# Mutations in an antibody Fv directed at YaaA

The target is the S4 domain-containing protein YaaA.

Target sequence: MKTIYIHSEYITLGQLLKFAGIIRNGGEAKSYLATHEVKVNGEFDNRRGRKLRDGDQVFIDNKDFLIKNNVCTE

Starting Fv, numbered sequentially along each chain: VH: EVQLVESGGGLVQPGGSLRLSCAASGFSISTYNIHWVRQAPGKGLEWVAGIILITGTTYYADSVKGRFTISADTSKNTAYLQMNSLRAEDTAVYYCARGDVSNPIGFGYWGQGTLVTVSS VL: DIQMTQSPSSLSASVGDRVTITCRASQDIEDELAWYQQKPGKAPKLLISWATSLQSGVPSRFSGSGSGTDFTLTISSLQPEDFATYYCQQGYDYPFTFGQGTKVEIK

Here is the predicted structure of the unmutated complex.
Amino acid sequence: MKTIYIHSEYITLGQLLKFAGIIRNGGEAKSYLATHEVKVNGEFDNRRGRKLRDGDQVFIDNKDFLIKNNVCTE
Amino acid sequence: EVQLVESGGGLVQPGGSLRLSCAASGFSISTYNIHWVRQAPGKGLEWVAGIILITGTTYYADSVKGRFTISADTSKNTAYLQMNSLRAEDTAVYYCARGDVSNPIGFGYWGQGTLVTVSS
Amino acid sequence: DIQMTQSPSSLSASVGDRVTITCRASQDIEDELAWYQQKPGKAPKLLISWATSLQSGVPSRFSGSGSGTDFTLTISSLQPEDFATYYCQQGYDYPFTFGQGTKVEIK
């Protein structure tokens, strides 16, 4: 499981896809989510705008990501 | 504080090789994206290469593809740009820069740059 | 590759003036555009991301607008410290590309 550190209240599922290199360009997010299994906290979610907050677990591309808000140090 | 410090620049002959380092502090590079952006003297900015550390995926500008290799050593918290078959047009200040998940389209943190001069 | 074209290449303005710099993408990049300020001898500084989102610590006189192919950076009241070169950059697709820059000179 890989940890993604955020410095805001949330990020979107589309931002995570782009950041992790799962999609190459901003136009790919909708197509990717329509054709690939993505789960947030164990439940299917295909919304590019889905907000991901501290403690959320995301399953993408056969990998698990943990969202963690690191407001103290990096 | 987040810092990026480039090193390894210098004078090199055409056809030569050079390796640039980008030493990171204040964060672990293993969960971020690292990019190299260069600027020829008196010219604009050019993105050169990027590495997505979470997956290890790399991308290159066409002008450097096949000659430059971006890599990282997470145990040293350092990214690298191996530059081979250098040409005069590669002369530039080379910056390393960090991308994060809330802003994967741009670069919020930059180093001070290191100068590479390719000249006979 | 996505080409980014800035206008103008340079401009001269007085302190207090409203300054507008434009950037045009060769294809639709949605809102995946950033603006940078660079002073001589220094690394670029990110001002705006996502076309309109002001970065922390950036004065509110800076604003961004636009989407799709046409984008604008506005400085509402030019200050002496705003003498710099400004770049737009698309992050829609690799390779990321920059505009050629706009040099802002204070009269």

However plausible, the structures and binding effects described here are computed predictions, not measurements.

## Heavy G to Q at position 99

Heavy G99, in CDR-H3, only grazes target F19. The glutamine variant is predicted to bind better and becomes the running best. Glutamine also only grazes that ring, but heavy I54, P104 and I105 gain contacts with target A20, Q15 and K18, respectively. The benefit may therefore come indirectly, from settling the loops.

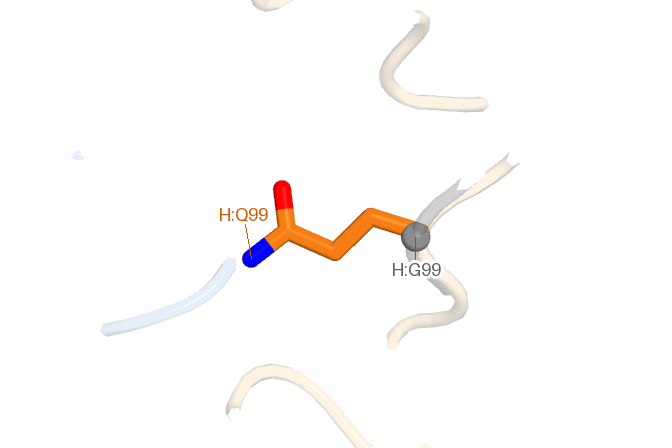
Heavy G to Q at position 99, old side chain gray and new orange, with no target residue (otherwise blue) near enough to draw. The close-ups each come from a single predicted structure, whose polar contacts are dashed; the text goes by what most predictions agree on, which may be fewer bonds.

## Light Y to L at position 94

Light Y94, in CDR-L3, brushes target R24. Once leucine replaces it, the binder is expected to grip about as tightly as the running best, which stands. Leucine makes no lasting contact, and heavy I54 and light D93 lose target F65 and R24, respectively, apparently at little cost.

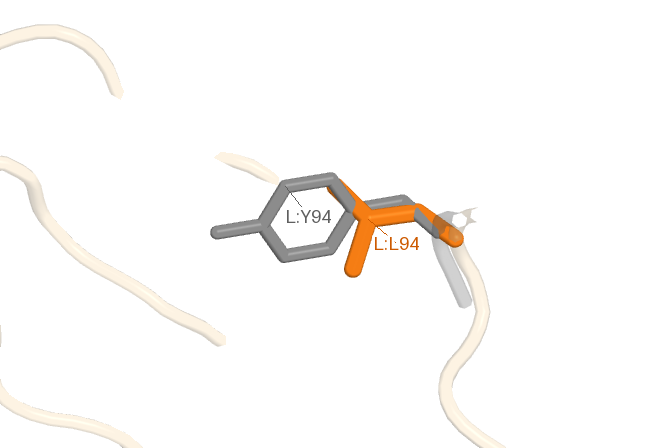
Light Y to L at position 94, with no target residue near enough to draw.

## Heavy V to L at position 101 and N to D at position 103

In CDR-H3, heavy V101 rests against target I4, I11 and F19, while heavy N103 has no stable partner. Relative to the running best, the pair sharply lowers predicted affinity and is discarded. The model cannot place this variant reliably. Leucine may overfill the hydrophobic site, though this variant alone cannot separate the mutations.

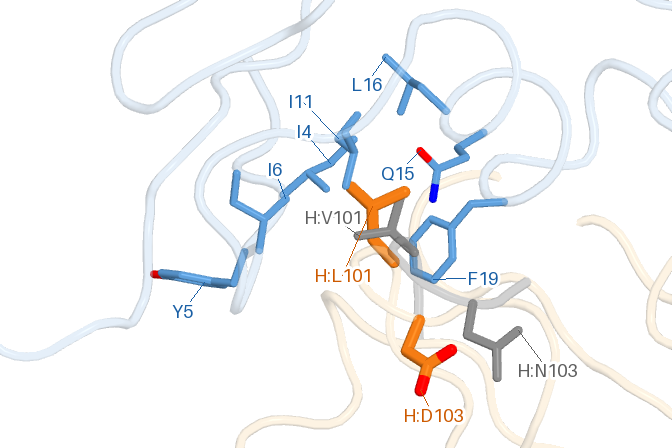
Heavy V to L at position 101 and N to D at position 103, with target I4, I11 and F19.

## Heavy S to T at position 28 and V to L at position 101

Heavy S28, in CDR-H1, makes no consistent contact, whereas heavy V101 meets target I4, I11 and F19. Placed in the running best, these mutations shift predicted binding very unfavorably and are dropped. Again no dependable complex emerges, and suspicion falls on the leucine shared with the previous variant.

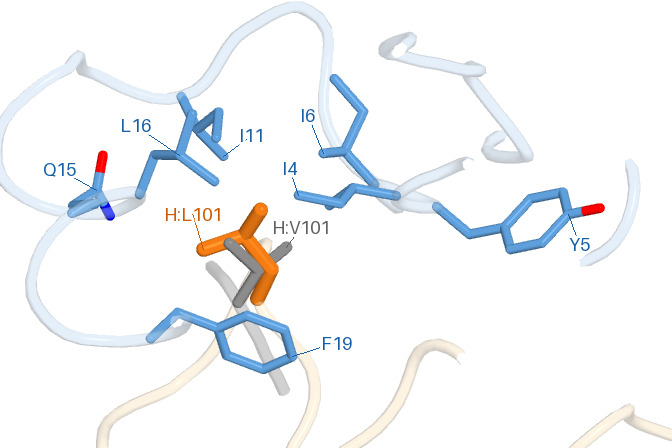
Heavy V to L at position 101, with target I4, I11 and F19.

## Heavy Y to N at position 59 and V to I at position 101

Heavy Y59, in CDR-H2, skims target G21, and heavy V101 occupies its hydrophobic site. The variant is predicted to bind far worse and is set aside. Its binding geometry is uncertain. Isoleucine keeps valine's branching but adds a carbon, which may be too much, although losing the tyrosine could also matter.

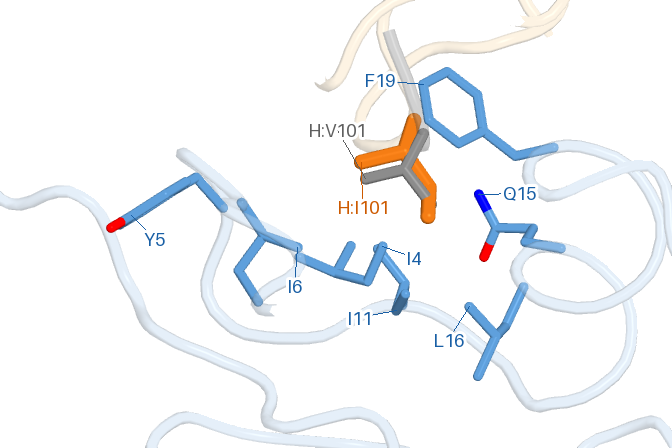
Heavy V to I at position 101, with target I4, I11 and F19.

## Heavy T to S at position 31 and N to D at position 103

Heavy T31, in CDR-H1, lies against target strand residues T3 and Y5; heavy N103 still lacks a partner. With both mutations, the binder is expected to grip more tightly than the running best, which it replaces. Serine retains only target Y5, and aspartate finds no steady contact, so the contacts do not explain the gain. The aspartate does now seem an unlikely cause of the earlier loss.

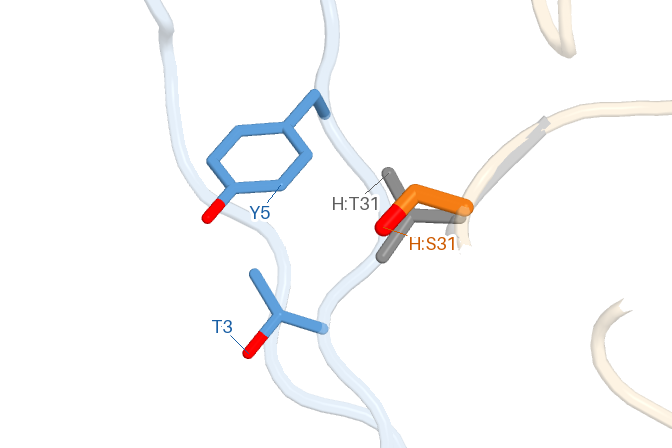
Heavy T to S at position 31, with target T3 and Y5.

## Light G to D at position 91

Light G91, in CDR-L3, hydrogen-bonds through its backbone to target K18. Against the running best, aspartate greatly lowers predicted affinity, so glycine stays. The bond survives, but no salt bridge to the lysine appears. Heavy S102 trades target Q15 for I6 and H7, while heavy V101 and P104 lose target L16 and K18, respectively. A side chain here may disturb CDR-H3.

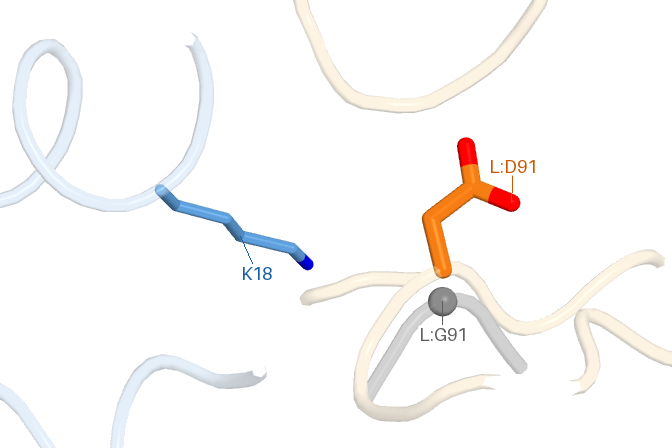
Light G to D at position 91, with target K18.

## Heavy V to L at position 101

Heavy V101 now contacts target I4, I11, L16 and F19. Leucine alone, placed in the running best, shifts modelled binding very unfavorably and is rejected. No reliable bound arrangement is found. This mutation thus suffices for a large loss, probably because the site cannot accommodate a longer side chain.

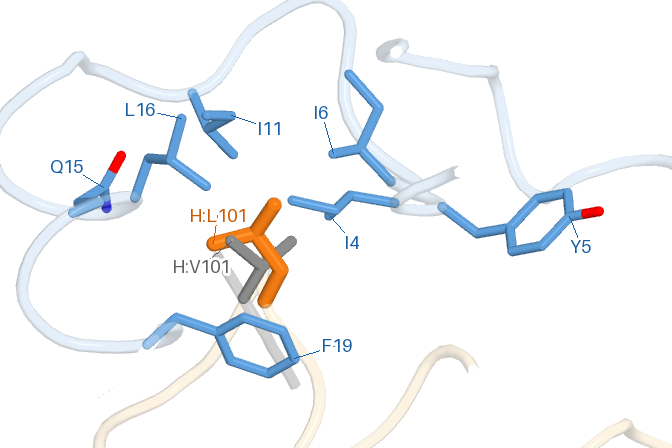
Heavy V to L at position 101, with target I4, I11, L16 and F19.

## Heavy T to I at position 55

Heavy T55, in CDR-H2, has marginal contact with target A20. The isoleucine variant is predicted to bind about as well, and threonine is retained. Isoleucine reaches target G21 and K63, but a glycine and a flexible lysine probably offer little hydrophobic burial.

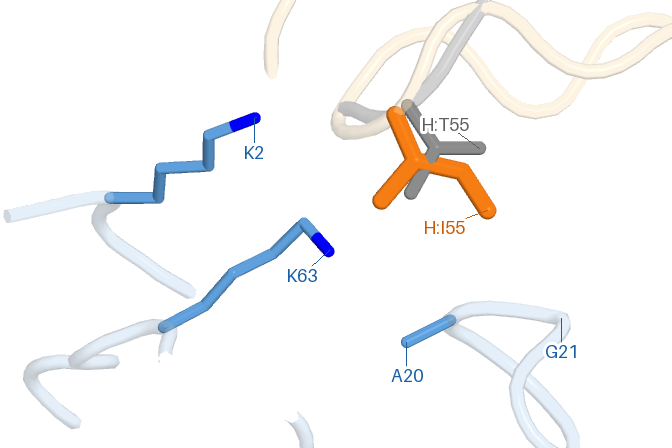
Heavy T to I at position 55, with target K2, A20, G21 and K63.

## Heavy P to F at position 104 and light D to N at position 93

Heavy P104, in CDR-H3, leans on target helix residues K18 and F19, and light D93, in CDR-L3, forms a salt bridge with target R24. Once both are mutated, the binder is predicted to grip more tightly and becomes the running best.

Phenylalanine lies against target Q15 and asparagine against target N25. Heavy T55 gains a hydrogen bond to the target A20 backbone, and heavy Q99 and D100 engage target F19 and H7, respectively, while some other contacts lapse. This rearrangement seems to outweigh the lost salt bridge, but neither mutation can be credited alone.

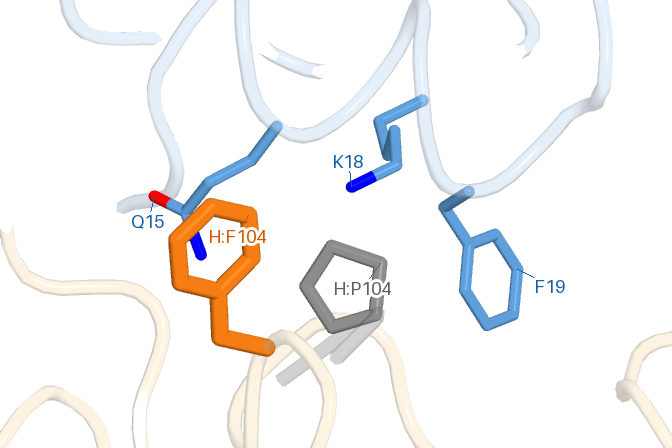
Heavy P to F at position 104, with target Q15, K18 and F19.

## Heavy V to L at position 101 and F to P at position 104

Heavy V101 touches target I4, I11, Q15 and F19, and its backbone bonds to target Q15, which heavy F104 also contacts. With the running best as baseline, the pair steeply lowers computed affinity and is discarded. No trustworthy complex is obtained. Leucine is the likely cause, faring badly here as it does alone.

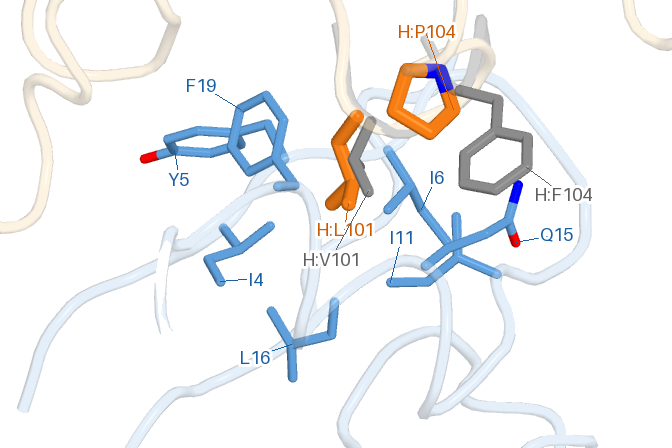
Heavy V to L at position 101 and F to P at position 104, with target I11, Q15 and F19.

## Heavy I to L at position 52

Heavy I52, in CDR-H2, sits against target A20 and G21. Leucine, placed in the running best, shifts predicted binding favorably and is carried forward. It only lightly touches target K18 through G21, while heavy I54 gains packing with target A20 but loses it with target K2 and F19. Leucine's shape may suit the helix end better, though the contacts offer no clear explanation.

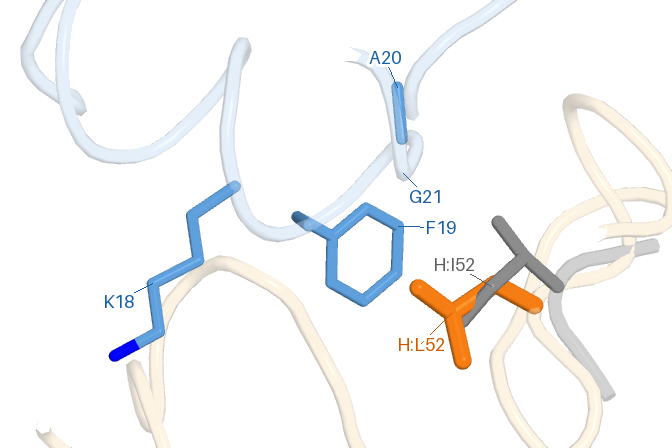
Heavy I to L at position 52, with target K18, F19, A20 and G21.

## Heavy Y to G at position 32 and D to V at position 100

Heavy Y32, in CDR-H1, grazes target Y5, F19 and N70, and heavy D100, in CDR-H3, meets target H7. The variant is predicted to bind far worse and is dropped. Valine keeps that histidine contact, while glycine only brushes target F19. Heavy S31 loses target Y5, and heavy S102 its bond to the target H7 backbone. Either original residue may help brace these loops.

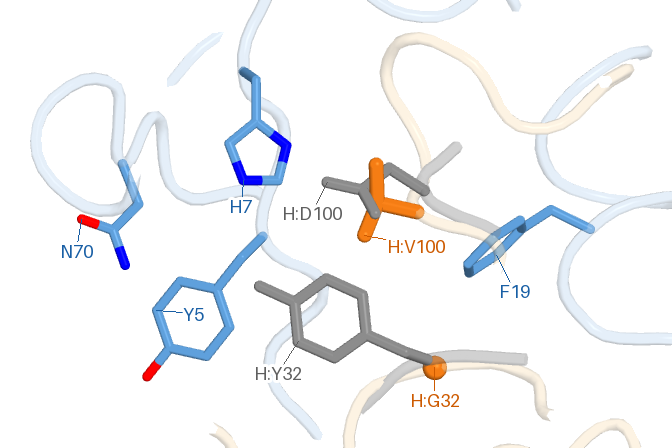
Heavy Y to G at position 32 and D to V at position 100, with target Y5, H7, F19 and N70.

## Heavy L to F at position 52

Heavy L52 skims target K18 through G21. With phenylalanine, the binder is expected to grip more loosely than the running best, so leucine stays. The ring presses against target F19, A20 and G21, while light Y94 loses its backbone bond to target R24. Isoleucine and phenylalanine both make firmer contact than leucine yet fare worse, suggesting that a light touch lets the other loops seat better.

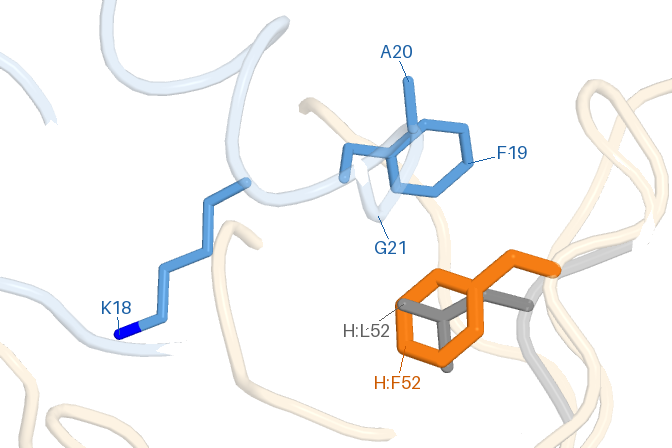
Heavy L to F at position 52, with target K18, F19, A20 and G21.

## Heavy Y to I at position 32 and S to P at position 102

Heavy Y32 lightly contacts target Y5, F19 and N70. Heavy S102, in CDR-H3, hydrogen-bonds to the backbone of target H7 and S8 and to the latter's side chain. Relative to the running best, the pair greatly lowers predicted affinity and is not kept. Isoleucine only grazes target F19, and proline moves against target I11 and F19. Proline cannot supply serine's hydrogen bonds, a plausible cost, although both variants that remove heavy Y32 fare badly.

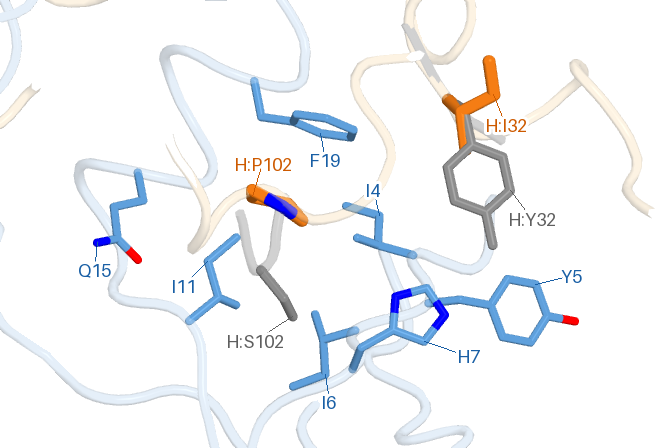
Heavy Y to I at position 32 and S to P at position 102, with target Y5, H7, I11 and F19.

## The final design and what the predictions favor

The best design overall carries heavy S31, L52, Q99, D103 and F104 and light N93, and is predicted to bind far better than the starting Fv.

Final sequence: VH: EVQLVESGGGLVQPGGSLRLSCAASGFSISSYNIHWVRQAPGKGLEWVAGILLITGTTYYADSVKGRFTISADTSKNTAYLQMNSLRAEDTAVYYCARQDVSDFIGFGYWGQGTLVTVSS VL: DIQMTQSPSSLSASVGDRVTITCRASQDIEDELAWYQQKPGKAPKLLISWATSLQSGVPSRFSGSGSGTDFTLTISSLQPEDFATYYCQQGYNYPFTFGQGTKVEIK

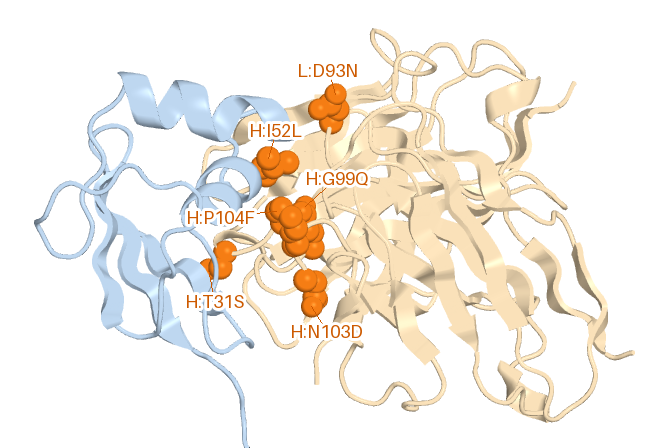
The final complex, with the target pale blue, the binder pale orange and the mutated side chains as orange spheres.

In this confidently modelled interface, the predictions favor a compact hydrophobic residue, heavy V101, against target I11, Q15 and F19. Polar heavy S102 and D103 hydrogen-bond to the loop around target H7, while aromatic heavy F104 and light W50 contact target Q15. Heavy N33 and Q99 engage target F19, hydrophobic heavy I54 covers target I4, A20 and F65, and leucine is preferred at heavy position 52. Acidic light E30 and E32 pair with target R48 and K18, respectively, and the CDR-L3 backbone bonds to target K18 and R24 through G26.

The predictions disfavor enlarging heavy V101, phenylalanine at heavy position 52 and aspartate in place of light G91. More tentatively, since these change only in pairs, they argue for preserving heavy Y32, D100 and S102. Added contact alone does not ensure better predicted binding; side chains that leave the neighboring loops well seated appear to matter more.